# Antibody substitutions against an H-NS-like domain protein

The target was an H-NS-like C-terminal domain-containing protein from Chromatiales, annotated as DNA-binding. Its site consisted mostly of loops, with a short helical stretch near the C-terminus.

Target: MSQFDVKNLSADELKKLVNDAEQALRERSKQRVMELRREAEALANELNTSVADIFGLEKGSKQAGKKLPAKYMNPANPSQTWSGRGKRPNWLVDELNKGKKLEDFRI

Starting antibody Fv: VH: EVQLVQSGAEVKKPGESLKISCKGSGYSFAKYFIGWVRQMPGKGLEWMGIIFPLNSIIRYSPSFQGQVTISADKSISTAYLQWSSLKASDTAMYYCARDQYIGEVYASDIWGQGTMVTVSS VL: DIQMTQSPSTLSASVGDRVTITCRASQSIEKNLAWYQQRPGKAPKLLIYKASILASGVPSRFSGSGSGTEFTLTISSLQPDDFATYYCQHFYFAGLRATFGQGTKVEIK

The two are predicted to dock like this:
Amino acid sequence: MSQFDVKNLSADELKKLVNDAEQALRERSKQRVMELRREAEALANELNTSVADIFGLEKGSKQAGKKLPAKYMNPANPSQTWSGRGKRPNWLVDELNKGKKLEDFRI
Amino acid sequence: EVQLVQSGAEVKKPGESLKISCKGSGYSFAKYFIGWVRQMPGKGLEWMGIIFPLNSIIRYSPSFQGQVTISADKSISTAYLQWSSLKASDTAMYYCARDQYIGEVYASDIWGQGTMVTVSS
Amino acid sequence: DIQMTQSPSTLSASVGDRVTITCRASQSIEKNLAWYQQRPGKAPKLLIYKASILASGVPSRFSGSGSGTEFTLTISSLQPDDFATYYCQHFYFAGLRATFGQGTKVEIK
């Protein structure tokens, strides 16, 4: 495609061009997010850490001493914990929906 | 190759401090528990405690609570076992091991080679 | 606290013998039991987890059985490399703690 002359397109042609461009941008963004997630996960594994640590999402490190201790842990992924207070995390809801019991995760 | 490599043998006097290390390689170190095991000369295995390096969750055997400190530095894939004041009764072989969740149980599937600690006057 | 008791403490055997080692838990641990081998001067090695499942690379002459409170490790035909000390272990997730049995030494007769 060398060059578009948008001034010569009909109203219907302009609407289609805009819709097609928006869809293409949406798909590129989706693919880029997936690539960035894969790269972040690979880097976390190489550095022997989590994606959260890499992006500084541990900014509550000074607040970590005030964070409630974990009462529950996923044995298959011990980075997934819960203090027992507040909303149940998604990992726990997912495990309970599989038929596991809350006491299976108590530590 | 998945392995745990421990620091070299130590000869110490009572009252001295000591920090021994266990370095993991070939796997995502911070995502697995590291346990510590003592074996006194001619004796059996004694479980000392465990750490999950990613979030620093630590548990000790009651027999070792307050006697040692377990820690890790996940940035260098290393776990540590530390005494502030050694006693002659600390003379033993010390192993680190990776505890893996496999078959819906935990087991120690990779072991370090051991660090001999000798404490004598 | 769950205690693990092994028997016998020591066992003398010849190459080719069938060897059986018992581990008893003070209360039910279902199948949450592992077996380790420690050759003289070497680190322990995982043989069996979940009472009966062989770890990768472990010869088929090793087998485990049991559930609840009583468990056995069997070596169907003892080989020279099998003269070692064997430990059972339970890891209970709720305490993030483990307990070893006292060990069984298999010696050459």

Numbering runs sequentially along each chain. All structures and outcomes came from computational prediction, and real binding may differ.

Initially, VH CDR-H2 and CDR-H3 covered the target loop from M73 to S79, VL CDR-L3 reached target F105 and I107, and VH CDR-H1 and framework residues hydrogen-bonded to target N48. Each variant was compared with the template, the best design up to that point.

## VH F52D/Y101R/Y106H and VL L96I

VH F52D/Y101R/Y106H with VL L96I strongly underperformed in silico. No reliable pose emerged. VH F52 had rested against target P78 and S79, and both tyrosines against target P75. Charged replacements may have suited these proline surfaces poorly.

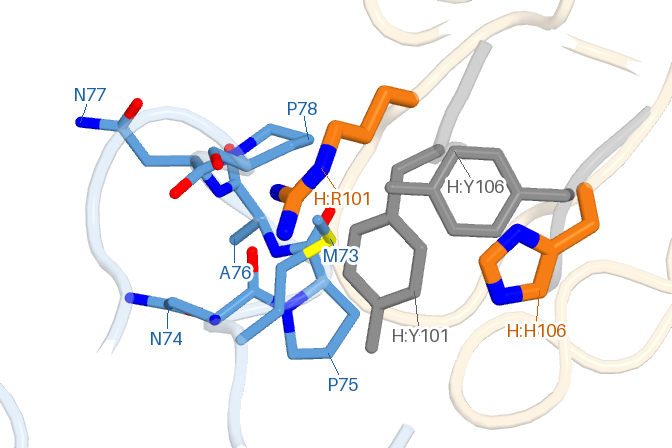
VH Y101R/Y106H (old side chains gray, new orange) overlaid on the template's pose near target P75, A76 and P78 (blue). In every panel, a dashed line is a polar contact in that particular model; the text goes by what most predictions agree on, which may be fewer bonds.

## VH L54A and VL F93S

Computed binding fell sharply with VH L54A and VL F93S, and the placement became uncertain. VH L54 had touched target T49 and S50, while VL F93 spanned target M73, P75, F105 and I107. Serine probably could not cover that hydrophobic patch.

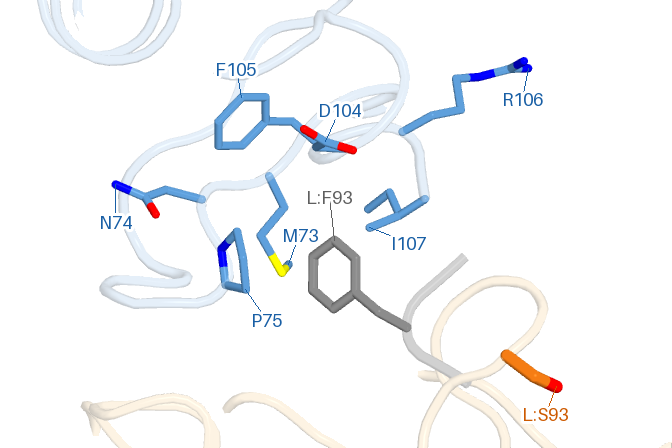
VL F93S overlaid on the template's pose near target M73, P75, F105 and I107.

## VH F52P and VL L96Y

VH F52P with VL L96Y was predicted to be highly deleterious. The complex could not be modelled dependably. Proline removed the aromatic ring beside target P78 and may have distorted CDR-H2, while tyrosine may have crowded target M73 and I107.

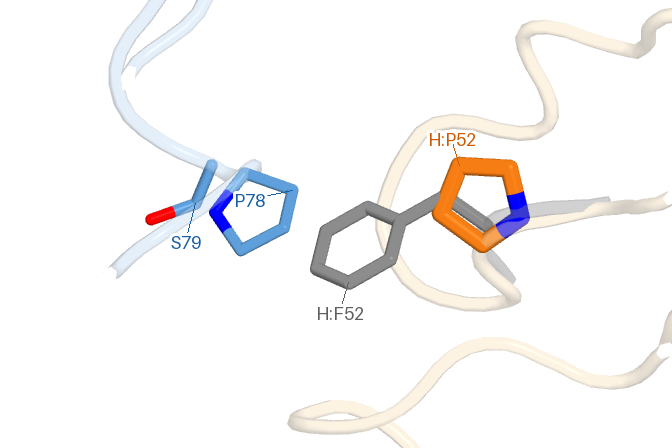
VH F52P overlaid on the template's pose beside target P78 and S79.

## VH L54S/Y101F

VH L54S/Y101F was predicted to diminish binding greatly. Serine shortened the side chain facing target T49 and S50, and phenylalanine removed a hydroxyl near target P75 and A76. Without a trustworthy pose, the cause remained unclear.

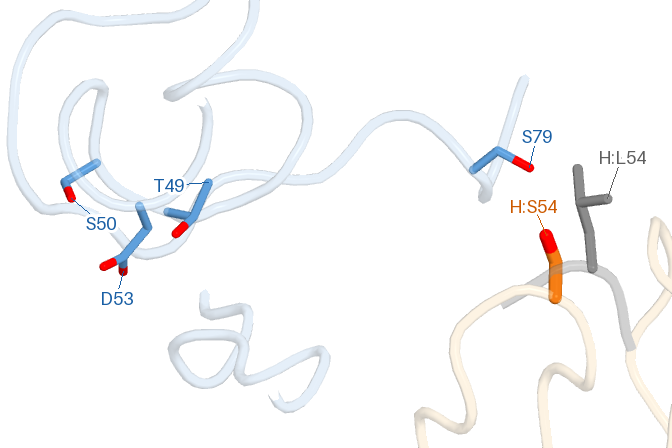
VH L54S with target T49, S50, D53 and S79.

## VH F52G and VL L96A

Combining VH F52G and VL L96A sent computed binding far down, leaving no dependable pose. Both substitutions stripped away nonpolar surface, presumably uncovering target P78 on the VH side and target M73 and I107 on the VL side.

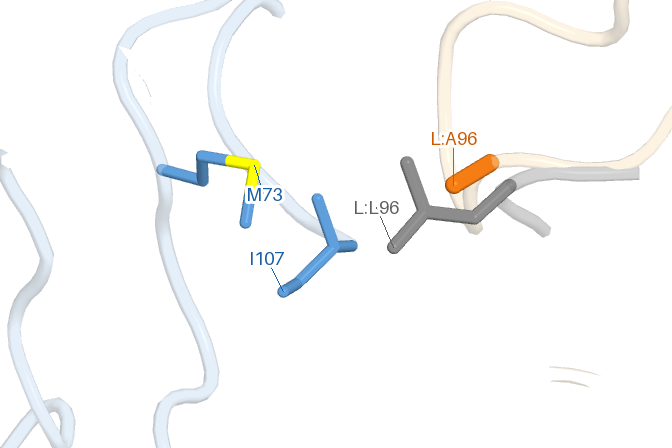
VL L96A overlaid on the template's pose near target M73 and I107.

## VH N55L and VL A94R

VH N55L with VL A94R outperformed the template in silico and replaced it. VH residue 55 traded a hydrogen bond to the target P78 backbone for packing against target S79. VL A94 had only grazed target R106 and I107, whereas arginine lay against R106 despite their shared positive charge. The added packing may have outweighed both that repulsion and the contacts with target M73 that VH I57 and VL L96 lost.

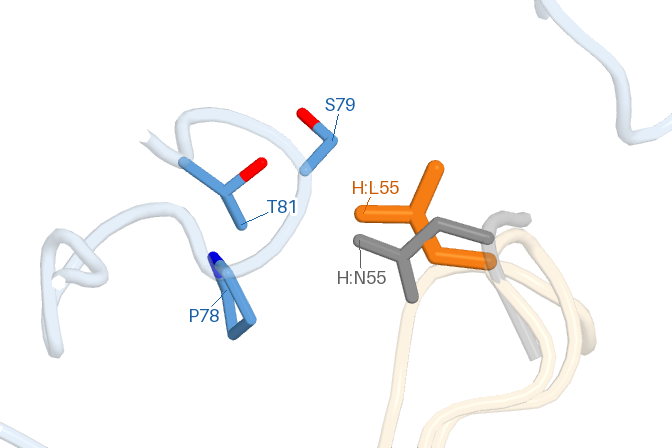
VH N55L beside target P78, S79 and T81.

## VH A30L and VL R94K

VH A30L with VL R94K was predicted to be very deleterious, and its pose was uncertain. VH A30 had fitted against target N48 and formed a backbone hydrogen bond with it, perhaps leaving little room for leucine. Lysine kept the charge near target R106 but lacked arginine's flat, stackable guanidinium group.

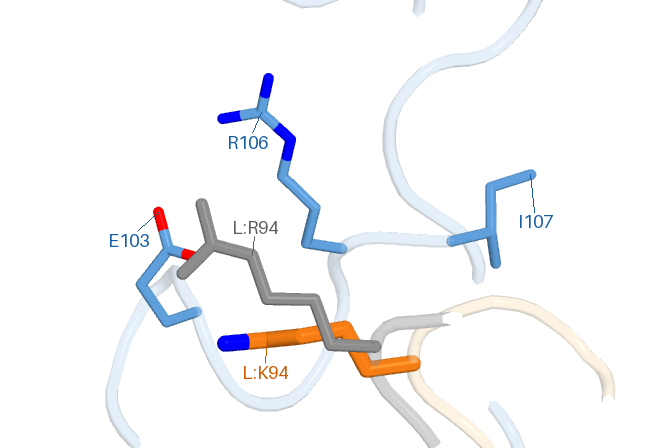
VL R94K with target E103, R106 and I107.

## VH F52Y/L55R/I57Q/Y106M

VH F52Y/L55R/I57Q/Y106M underperformed badly in silico, with no credible placement. The first three substitutions made CDR-H2 more polar around target P78, S79 and T81. Methionine also lacked the hydroxyl that let VH Y106 hydrogen-bond to the target P75 backbone. Any of these could have contributed.

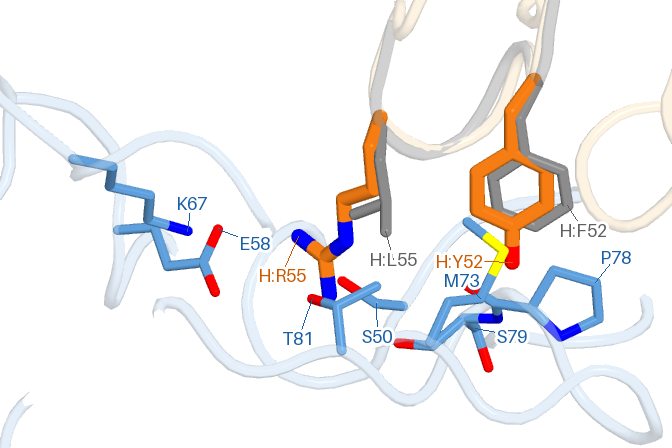
VH F52Y/L55R overlaid on the template's pose near target M73, P78, S79 and T81.

## VH I102L and VL Y92K

Computed binding went up with VH I102L and VL Y92K, and both were carried forward. Neither position touched the target consistently before or after, so the contacts did not explain the gain.

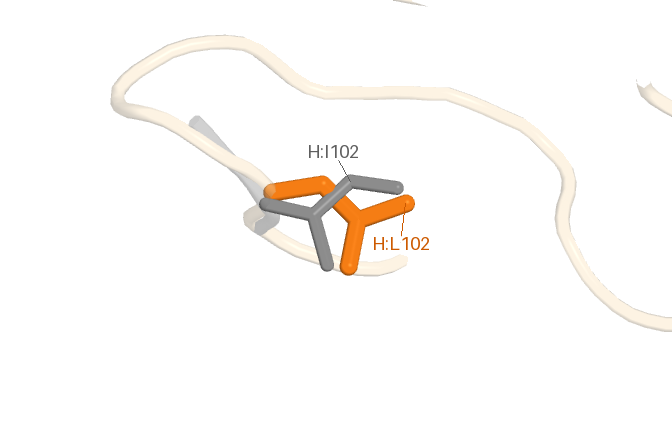
VH I102L, with no target residue close enough to draw.

## VH F33M/F52L/R59Q/Y101L

VH F33M/F52L/R59Q/Y101L was predicted to diminish binding severely and gave no reliable pose. VH R59 had been peripheral, but the three aromatics had covered target M73, P75, A76, P78 and S79. Their replacements were still hydrophobic, suggesting that ring shape mattered, as it often does against proline.

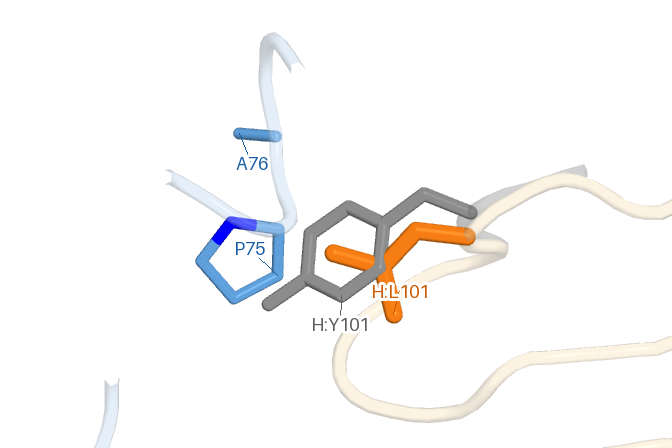
VH Y101L overlaid on the template's pose beside target P75 and A76.

## VH Y106F and VL R94W

With VH Y106F and VL R94W, computed binding dropped steeply. VH F106 still met target P75 but lost the hydrogen bond to its backbone. VL W94 lay against target R106 without charge repulsion, and VL F93 gained contact there too. The missing hydrogen bond was a plausible cause, though it was not tested alone.

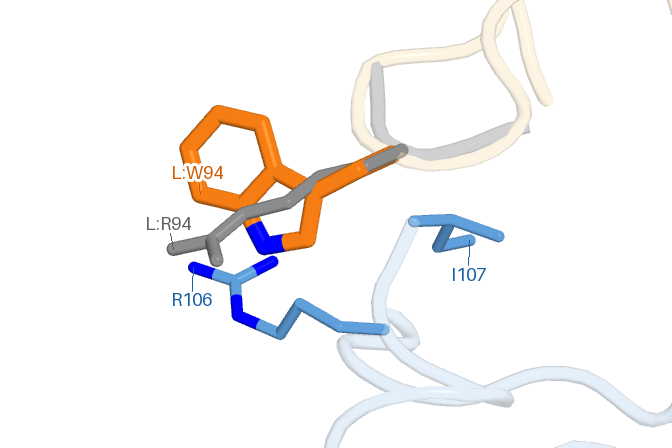
VL R94W beside target R106 and I107.

## VH L54E/Y101W/E104G and VL N32T

VH L54E/Y101W/E104G with VL N32T was predicted to boost binding and became the template. VH L54, which by then rested against target S79, gave way to a glutamate that hydrogen-bonded to it. VH W101 kept the contacts with target P75 and A76 using a broader ring. VH residue 104 and VL residue 32 made no stable contact in either form.

The pose shifted, adding a hydrogen bond from VH K31 to target S79 and a salt bridge from VL R94 to target E103. These polar links may have driven the gain, but no single substitution could be credited.

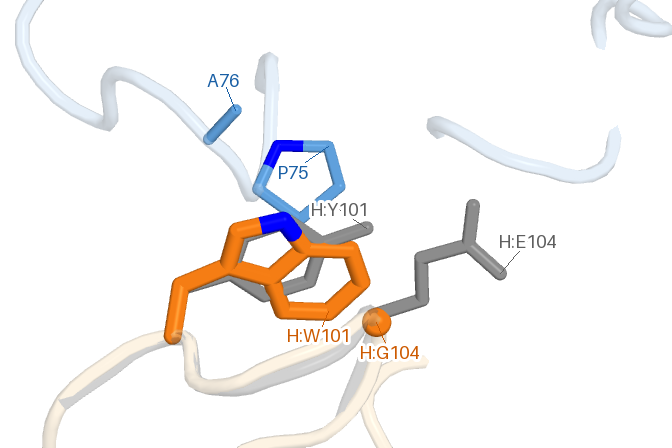
VH Y101W/E104G near target P75 and A76, with the earlier binder overlaid on the variant's pose.

## VH F33N/Y106E

VH F33N/Y106E was predicted to be strongly deleterious, and the binder's position became uncertain. Asparagine removed the ring covering target M73 and P78. Glutamate removed the ring against target P75 and, when charged, could not donate a hydrogen bond to its backbone carbonyl.

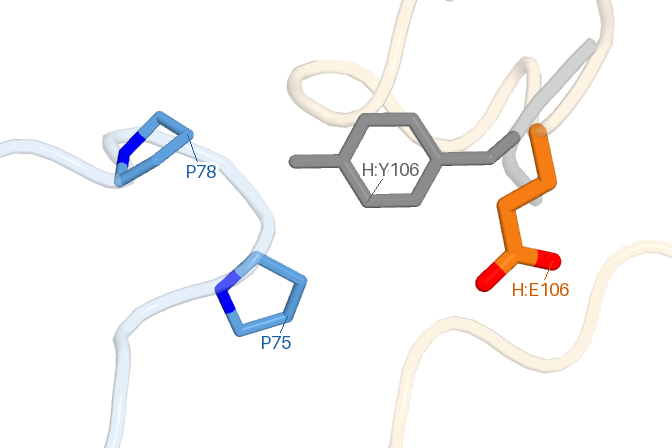
VH Y106E overlaid on the template's pose near target P75 and P78.

## VH I57L and VL G95P

VH I57L with VL G95P underperformed by a wide margin in silico. VH L57 turned a marginal contact into packing against target M73 and I107, while VL residue 95 lost its light touch on I107. The VH K31 bond to target S79 and the VL R94 bridge to target E103 both disappeared. Proline may have reshaped CDR-L3, displacing the neighboring arginine.

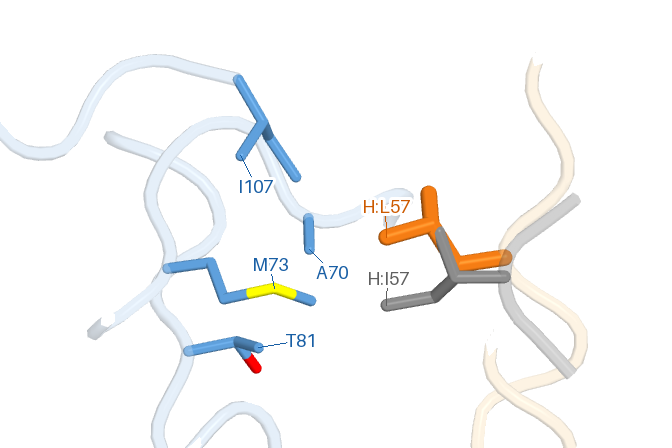
VH I57L with target A70, M73, T81 and I107.

## VH Y27K/F52I

Computed binding went down markedly for VH Y27K/F52I. VH residue 27 stayed clear of the target, while VH I52 left target P78 and S79 and only brushed M73. The pose shifted, bringing VH L55 against target T81 but breaking the VL R94 bridge to target E103. Isoleucine apparently could not stand in for the ring.

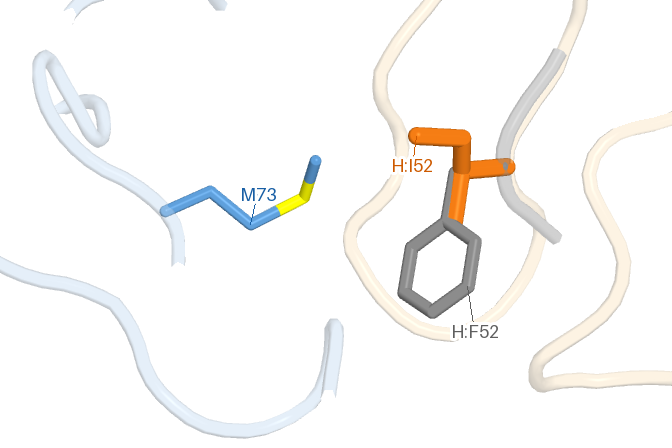
VH F52I near target M73, with the template overlaid on the variant's pose.

## The resulting design

The best design carried VH L54E/N55L/Y101W/I102L/E104G and VL N32T/Y92K/A94R. It far outperformed the starting antibody in silico, with a confidently modelled interface that no longer involved target N48.

Final sequences: VH: EVQLVQSGAEVKKPGESLKISCKGSGYSFAKYFIGWVRQMPGKGLEWMGIIFPELSIIRYSPSFQGQVTISADKSISTAYLQWSSLKASDTAMYYCARDQWLGGVYASDIWGQGTMVTVSS VL: DIQMTQSPSTLSASVGDRVTITCRASQSIEKTLAWYQQRPGKAPKLLIYKASILASGVPSRFSGSGSGTEFTLTISSLQPDDFATYYCQHFKFRGLRATFGQGTKVEIK

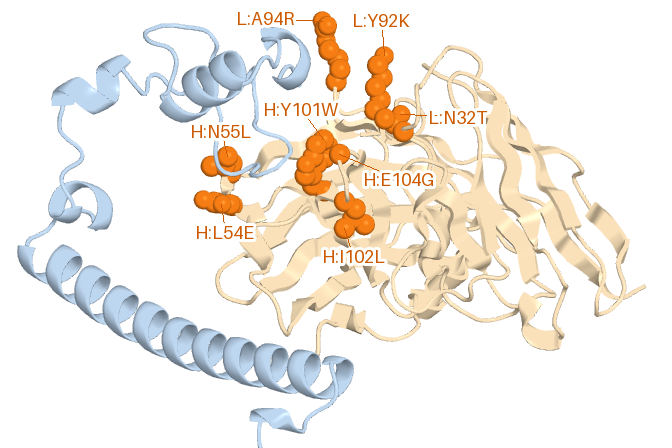
The final complex, with the target pale blue, the binder pale orange and substituted side chains as orange spheres.

## What this target wants from a binder

The predictions favored aromatic rings over the target's proline-rich loop: VH F33 and F52 at target P78, and VH W101 and Y106 at target P75, with the tyrosine also bonding to the backbone. VL F93 and L96 supplied hydrophobic cover for the patch around target I107. At the edges, VH K31 and E54 hydrogen-bonded to target S79, VH L55 lay against it, and VL R94 paired with target E103.

The predictions disfavored small, polar or aliphatic replacements for those rings, and proline at VL 95. Every variant that altered VH F52, VH Y106 or VL R94 fared far worse, even with conservative replacements. Because substitutions always came in groups, these preferences remained inferences.